A Minibinder Against the Regulator YhcF

The surface covered by the binder lies on YhcF, a DNA-binding transcriptional regulator of the GntR family, and is formed by two stretches of its chain. One is an aspartate-bearing loop near the N-terminus, together with the start of the following helix. The other is a short loop that leads into a second helix, where asparagines sit beside nonpolar side chains. The binder is a helical miniprotein of 79 residues.

Target sequence: MIWKLTDDRPIWIQLFEQLTLRIVSGLYAPGSAVPTVRALANEAGVNPNTMQRALAELESRGLVETRRTAGRIVTEDLSLIHNVRNELAYARMDEFLASMRALGYTDEQIRELLAAWDKKEEHV

Starting binder sequence: MTEREERLERIAALGPEDARVLLEAVEEAVERGDLSIAVQRIWREVGPRQTPDQAVRMDDLLLEEYQDAKARRARERAR

Structure prediction before any mutation:
Amino acid sequence: MIWKLTDDRPIWIQLFEQLTLRIVSGLYAPGSAVPTVRALANEAGVNPNTMQRALAELESRGLVETRRTAGRIVTEDLSLIHNVRNELAYARMDEFLASMRALGYTDEQIRELLAAWDKKEEHV
Amino acid sequence: MTEREERLERIAALGPEDARVLLEAVEEAVERGDLSIAVQRIWREVGPRQTPDQAVRMDDLLLEEYQDAKARRARERAR
């Protein structure tokens, strides 16, 4: 999973969101160690202090737990992980629906398009 | 007071060296169309001296100035 920064939102928030995606997708497994602040900052090409702010937000949300000598681990709270993943899924659906409505689609047309997309064949 | 005037006061409050670095990094990033250039330059030249709160504030100023500099350049080219 590649780090991507855009110029329309605070950098630490973008880092927090991309770290959340790594957790909810399972790339960082429940109970596993999160990479160090320095490793993450080097991968993302950002100030370690900015990455530290993003990690502090993860901890505030309960997604990681800090150990004094062992760094950070991903929560084993699967209900929390599932709830966060669902929140992200609905947010993406809202964005998708808004985009489709901007193109002039009605809700019924969107449903029909999704049904047709699901039945699309790769071989003719 | 305009949004730009308020931002310029916040940039000036960084001190002359850090303000210069910010404005130069933005100019380079806009010229090359790559925000990451400014982020990495500020980290290299200012980051070692910053607290986490200072880094977040400077990142916010960077983004605001980058957006404004892109808009100014686009208006100048449209003439």

From helix 3 of the binder, L35 rests against target D7, V39 against target V46, Q40 against target G45, and W43 across target V46, N47 and P48. In the following loop, Q50 forms a hydrogen bond with target N47. Along helix 4, P52 meets target N49, V56 meets target W12 and R53, and D59 lies against target I11 while hydrogen bonding to target T50. Binder L63 covers target D7, P10 and I11, and binder Y66, Q67 and K70 also reach D7.

All structures and binding effects described here are predicted by computation, and none has been measured experimentally. Each step makes one or more substitutions in the binder and is compared with the parent sequence, meaning the best design up to that point.

1. With T51H and Y66R, the binder is predicted to bind more weakly than the starting design, which remains the parent sequence. In the parent, the loop residue T51 only grazes target N49, while Y66 in helix 4 rests on target D7. Arginine might seem a natural partner for an aspartate, but the variant cannot be placed on the target with confidence, so its contacts are unknown. Loss of the aromatic ring is a plausible cause, although the two substitutions are not separated.

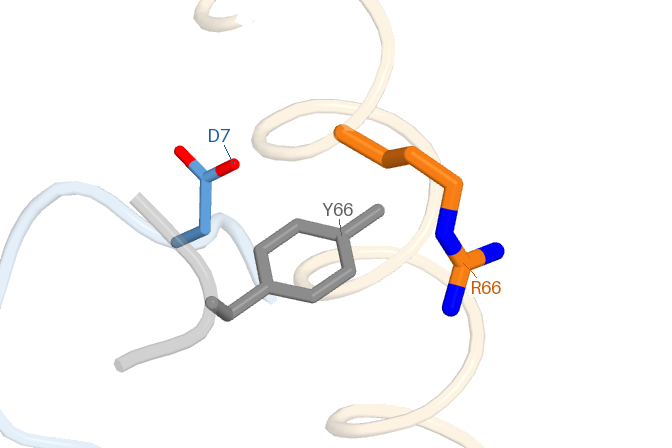
Y66R is shown near target D7 with the variant overlaid on the parent's pose, the old side chain in gray, the new one in orange and the target in blue. These views use one predicted model apiece and draw its polar contacts as dashes; the discussion ignores those that don't recur across predictions.

2. The substitution L63D, in helix 4, is predicted to destabilize the complex and is not kept. The leucine lies against target D7, P10 and I11, whereas the aspartate variant has no reliable bound position. A likely explanation is that aspartate offers little nonpolar surface to the proline and isoleucine, and also brings a negative charge close to that of target D7.

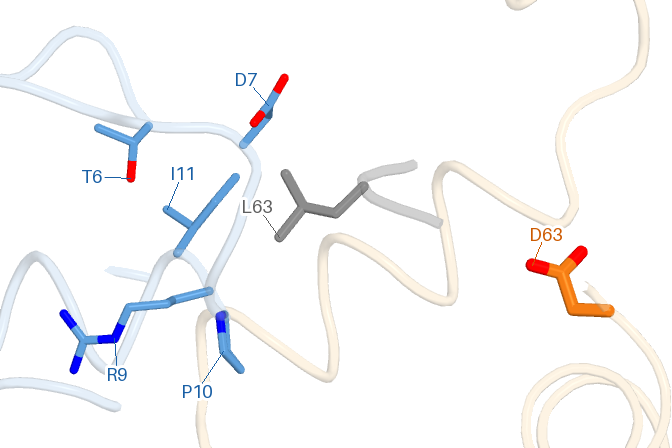
L63D is overlaid on the parent's pose beside target T6, D7, R9, P10 and I11.

3. At the neighboring position, L62M is predicted to boost binding, and this variant becomes the parent sequence. L62 has no consistent contact with the target, while the methionine just reaches target I11. Its flexible, unbranched chain may fit the edge of that nonpolar patch more easily, but so faint a contact explains the gain only in part.

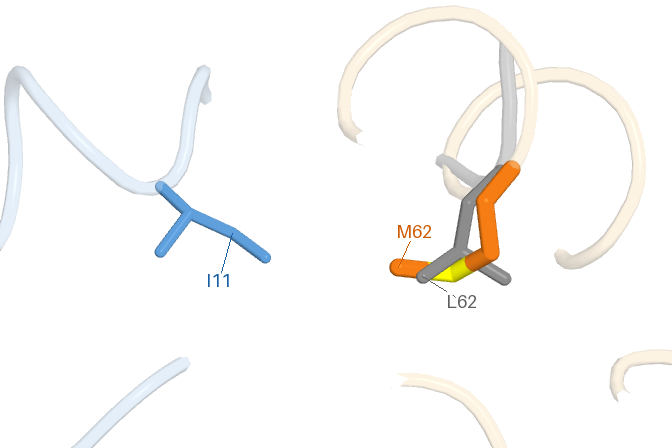
L62M is shown with target I11.

4. The variant carrying G47L and K70Y is expected to be a much weaker binder, and the parent stands. Binder G47, in helix 3, brushes target N47 and N49, and K70, in helix 4, forms a salt bridge with target D7. No dependable arrangement emerges for the variant. Leucine may crowd a place where glycine allows close approach, and tyrosine cannot supply the lysine's positive charge; either could account for the loss.

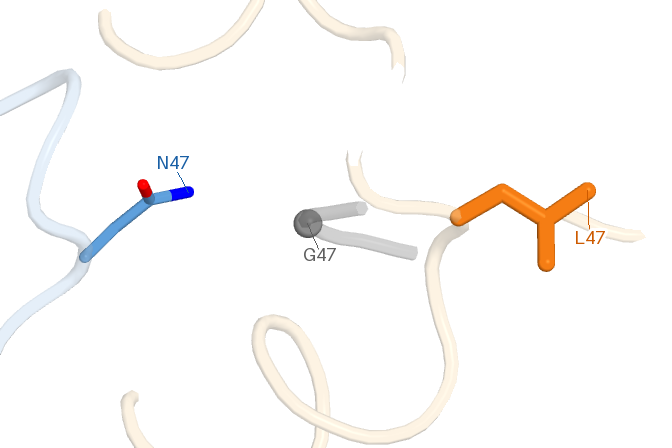
G47L appears beside target N47, with the variant superimposed on the parent's pose.

5. V39Y and W43Q, both in helix 3, are predicted to diminish binding greatly and are discarded. In the parent, both residues lie against target V46, and the tryptophan extends over target N47 and P48. How the variant would sit is unresolved. Glutamine probably cannot replace the broad face of the indole ring, and tyrosine may be too large for the valine's space, but their shares of the effect are unknown.

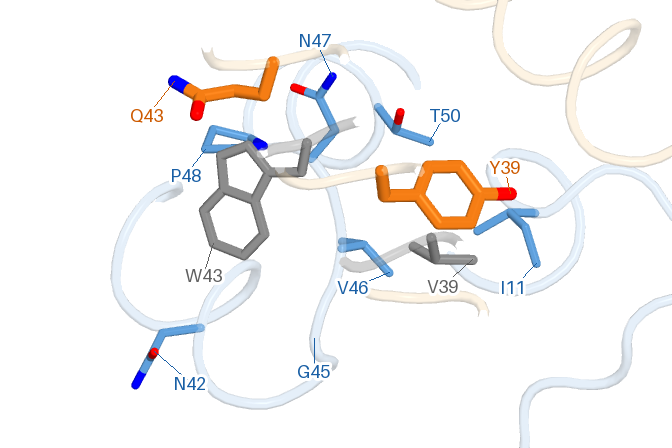
V39Y and W43Q are shown among target residues that include I11, G45, V46, N47 and P48.

6. Introducing L35K and L63K is predicted to be very harmful, so neither is retained. L35 in helix 3 and L63 in helix 4 both touch target D7, and L63 also covers target P10 and I11. Although lysines could in principle pair with the aspartate, the variant finds no convincing position on the target. Read alongside step 2, this suggests that position 63 suits a nonpolar side chain better than a charge of either sign, with the caution that L35K may contribute here.

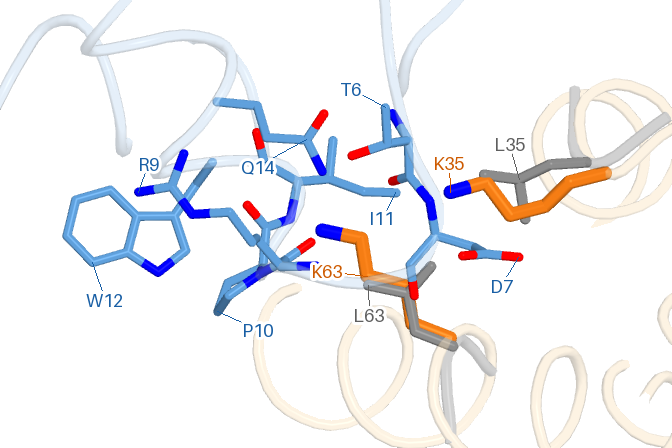
L35K and L63K are overlaid on the parent's pose near target residues including T6, D7, P10 and I11.

7. Together, D59E and Y66R are predicted to destabilize the complex severely, and the parent sequence is unchanged. Binder D59 rests on target I11 and hydrogen bonds to target T50, while Y66 lies on target D7; the contacts of their replacements cannot be assigned reliably. Glutamate keeps the charge but adds a methylene group, which could carry the carboxylate past its partner. Y66R also appears in the losing pair of step 1, however, so the result cannot be attributed to D59E alone.

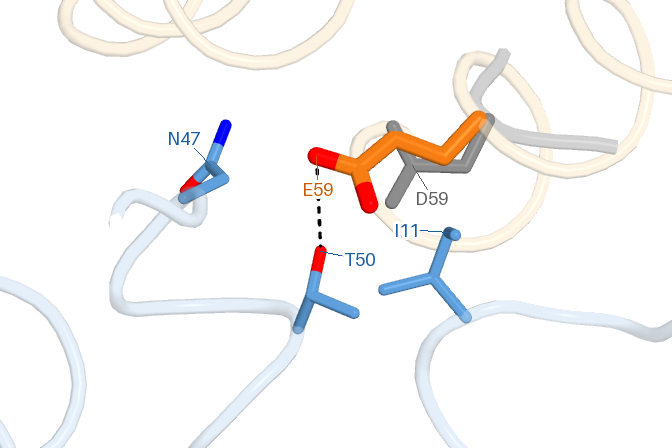
D59E is shown with target I11, N47 and T50.

8. The binder with D53E and Q67R, both in helix 4, is predicted to bind more tightly, and both substitutions pass into the parent sequence. Position 53 makes no lasting target contact before or after. R67 does what the glutamine did, lying against target D7 and hydrogen bonding to its backbone, and elsewhere binder L35 gains a contact with target L5. A positive charge near target D7 and D8 may add electrostatic attraction, though no new salt bridge appears and D53E could also play a part.

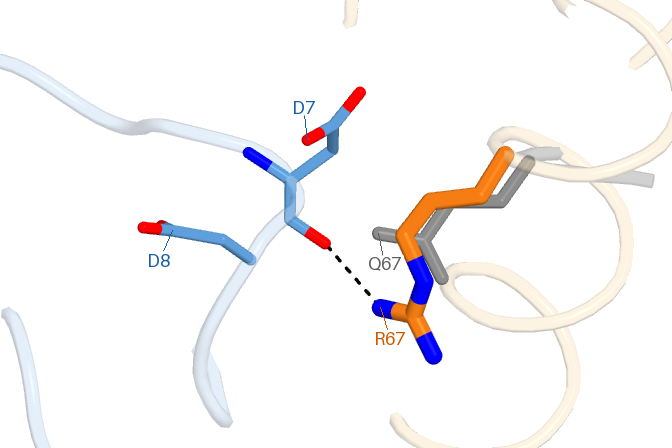
Q67R is shown beside target D7 and D8.

9. M62E, combined with the reversion R67Q, is predicted to diminish binding sharply, so M62 and R67 stay. In the current parent, M62 has no persistent target contact, while R67 holds the backbone of target D7. The variant's placement is uncertain. Since glutamine made the same hydrogen bond in earlier designs, the reversion seems an incomplete explanation, and a new negative charge near target I11 and the acidic loop may add to the cost.

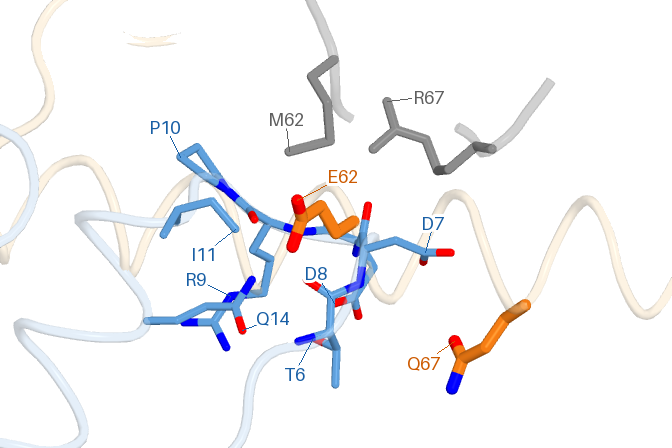
M62E and R67Q are superimposed on the parent's pose, with target residues including D7, D8, P10 and I11.

10. With A55K and D59P, the design is expected to be a far weaker binder and is set aside. A55 sits at the fringe of target N47, N49 and T50, and D59 engages target I11 and T50. The variant yields no trustworthy bound structure. Proline cannot reproduce the aspartate's hydrogen bond and tends to disrupt a helix, while lysine may be too long for the space around position 55, so either change could be responsible.

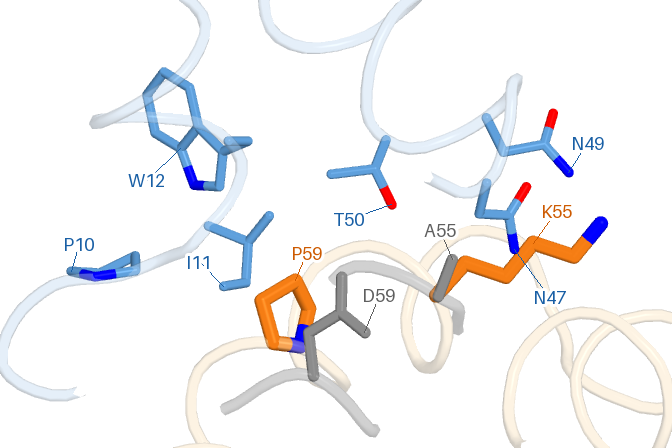
A55K and D59P are overlaid on the parent's pose near target residues including I11, N47, N49 and T50.

11. E9A, in helix 1, is predicted to be harmless but of no clear benefit, and the parent is kept as it is. Neither the glutamate nor the alanine has a regular contact with the target. An essentially unchanged result is consistent with a helix-compatible replacement away from the interface.

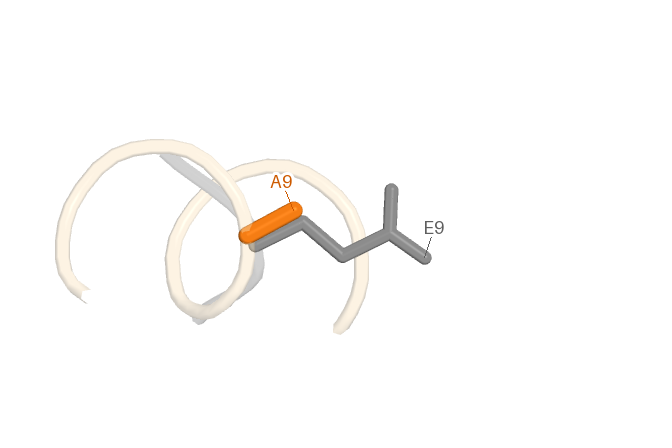
E9A is shown with no target residue near enough to be drawn.

12. The pair E3A and V39I is predicted to stabilize the complex and is carried forward. Position 3, in helix 1, does not engage the target in either form. I39 rests on target V46 just as the valine did, while binder L35 loses its contact with target L5. Isoleucine preserves the branched, nonpolar character of valine and may fill the space more completely with its extra carbon, but its effect is not isolated from that of E3A.

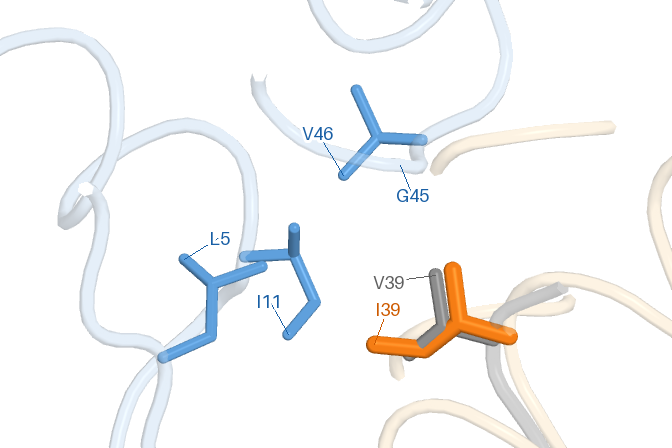
V39I is shown with target L5, I11, G45 and V46.

13. On its own, L35A is predicted to be very harmful, and the leucine is retained. In this parent L35 lies against target T6 and D7, whereas alanine scarcely reaches D7. The change also spreads to helix 4, where D59 loses contact with target I11 and L63 with target P10, although R67 gains contact with target D8. The bulk of L35 therefore seems both to cover the target loop and to help seat the neighboring binder helix.

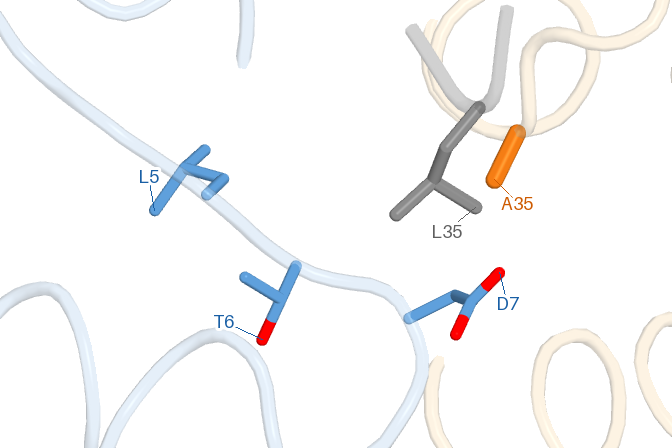
L35A is shown beside target L5, T6 and D7.

14. A variant with I39P and R67Q is predicted to bind much more weakly and is not adopted. P39 touches target I11 in place of the isoleucine's partner, V46, and binder Q40 gains contact with target G45. Q67 preserves the arginine's contact and backbone hydrogen bond with target D7. The loss may reflect poorer coverage of target V46, strain from a proline in helix 3, removal of the positive charge at position 67, or some combination.

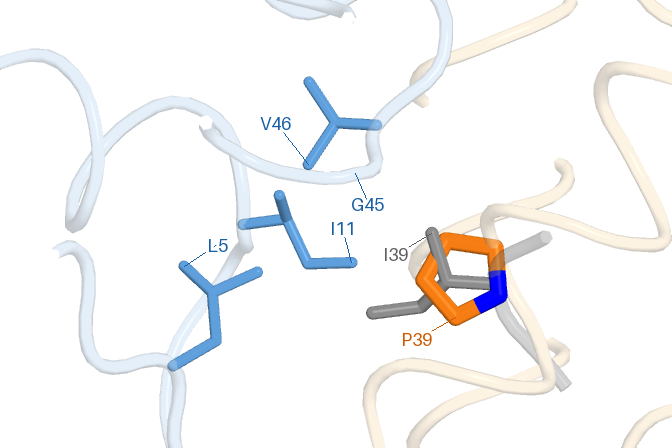
I39P is shown with target L5, I11, G45 and V46.

15. E9A and D18K together are predicted to be helpful, and both enter the parent sequence. Neither position, in helix 1 and helix 2 respectively, has a sustained target contact before or after, so direct contacts do not explain the gain. Elsewhere, binder Q40 settles against target G45 and binder A55 against target N49. Because E9A alone is neutral in step 11, D18K or the combination is the likelier source, perhaps through a less negative overall charge or a small adjustment of the fold.

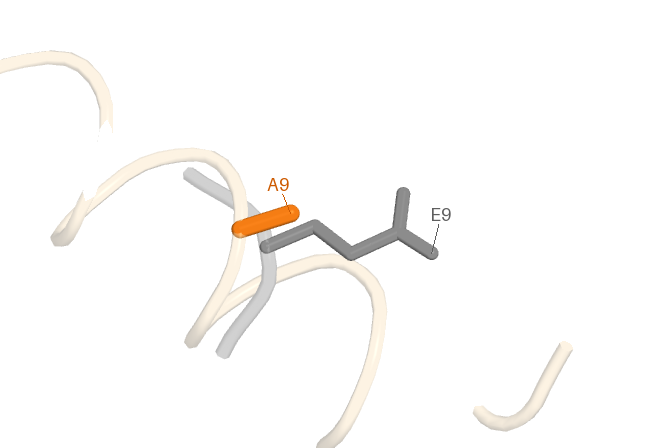
E9A is shown without target residues, as none lies close enough to draw.

16. The loop substitutions Q50N and T51L are predicted to diminish binding, leaving the parent in place. Q50 hydrogen bonds to target N47 and also makes a backbone hydrogen bond with target N49, whereas N50 only skims those residues. Position 51 grazes target N49 as either threonine or leucine, and binder A55 loses its contact with N49. Asparagine is probably too short to maintain the glutamine's bonding, although T51L may also alter the loop.

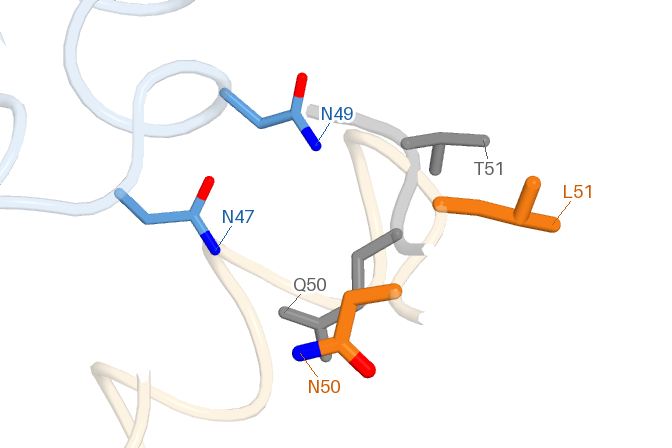
Q50N and T51L are shown beside target N47 and N49.

17. With A55V and Y66M, the design is expected to be a weaker binder, and neither substitution is kept. V55 touches target N47 as well as the alanine's partner, N49, but M66 has only a glancing contact with target D7, on which the tyrosine rested. Binder L35 gains contact with target L5, while binder Q40 loses target G45 and binder Q50 loses its hydrogen bond to target N47. Valine may crowd the asparagines and methionine may cover D7 less well than a ring does, so an added contact need not mean a better interface.

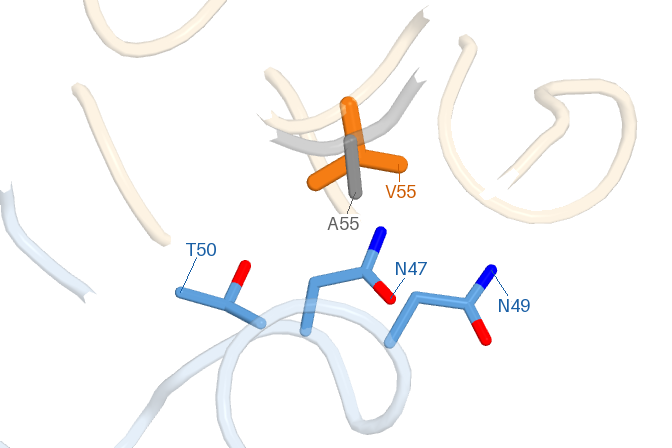
A55V is shown with target N47, N49 and T50.

The best design overall is the parent sequence established in step 15. It carries E3A, E9A, D18K, V39I, D53E, L62M and Q67R, has a confidently modelled interface, and is predicted to bind much more tightly than the starting design.

Final binder sequence: MTAREERLARIAALGPEKARVLLEAVEEAVERGDLSIAIQRIWREVGPRQTPEQAVRMDDLMLEEYRDAKARRARERAR

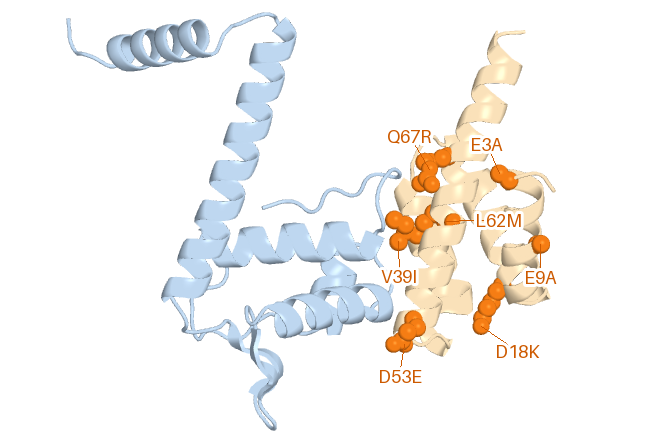
The whole final complex is shown with the target in pale blue, the binder in pale orange and the side chains that differ from the start as orange spheres.

Around target D7, P10 and I11, the predictions favor nonpolar bulk bordered by positive charge. Leucines at binder positions 35 and 63 have the clearest support, since a single substitution at either is predicted to be harmful, and methionine is preferred to leucine at position 62. The best design surrounds target D7 with an aromatic ring at 66, a backbone hydrogen bond from arginine at 67 and a salt bridge from lysine at 70, although the evidence for these comes from paired substitutions.

Against target G45 to T50, the favored binder has a branched aliphatic residue at 39, tryptophan at 43, small side chains at 47 and 55, and hydrogen bonds from glutamine at 50 and aspartate at 59. These preferences also rest on paired changes. Binder Q40, P52 and V56 complete the interface but are never varied.

The predictions argue against shortening L35, putting a charge on the interface leucines, placing proline within the contacting helices, enlarging the small residues beside the target's asparagines, or changing the reach of Q50 and D59. They favor conservative refinement of existing contacts, with more freedom for substitution in helices 1 and 2, away from the target.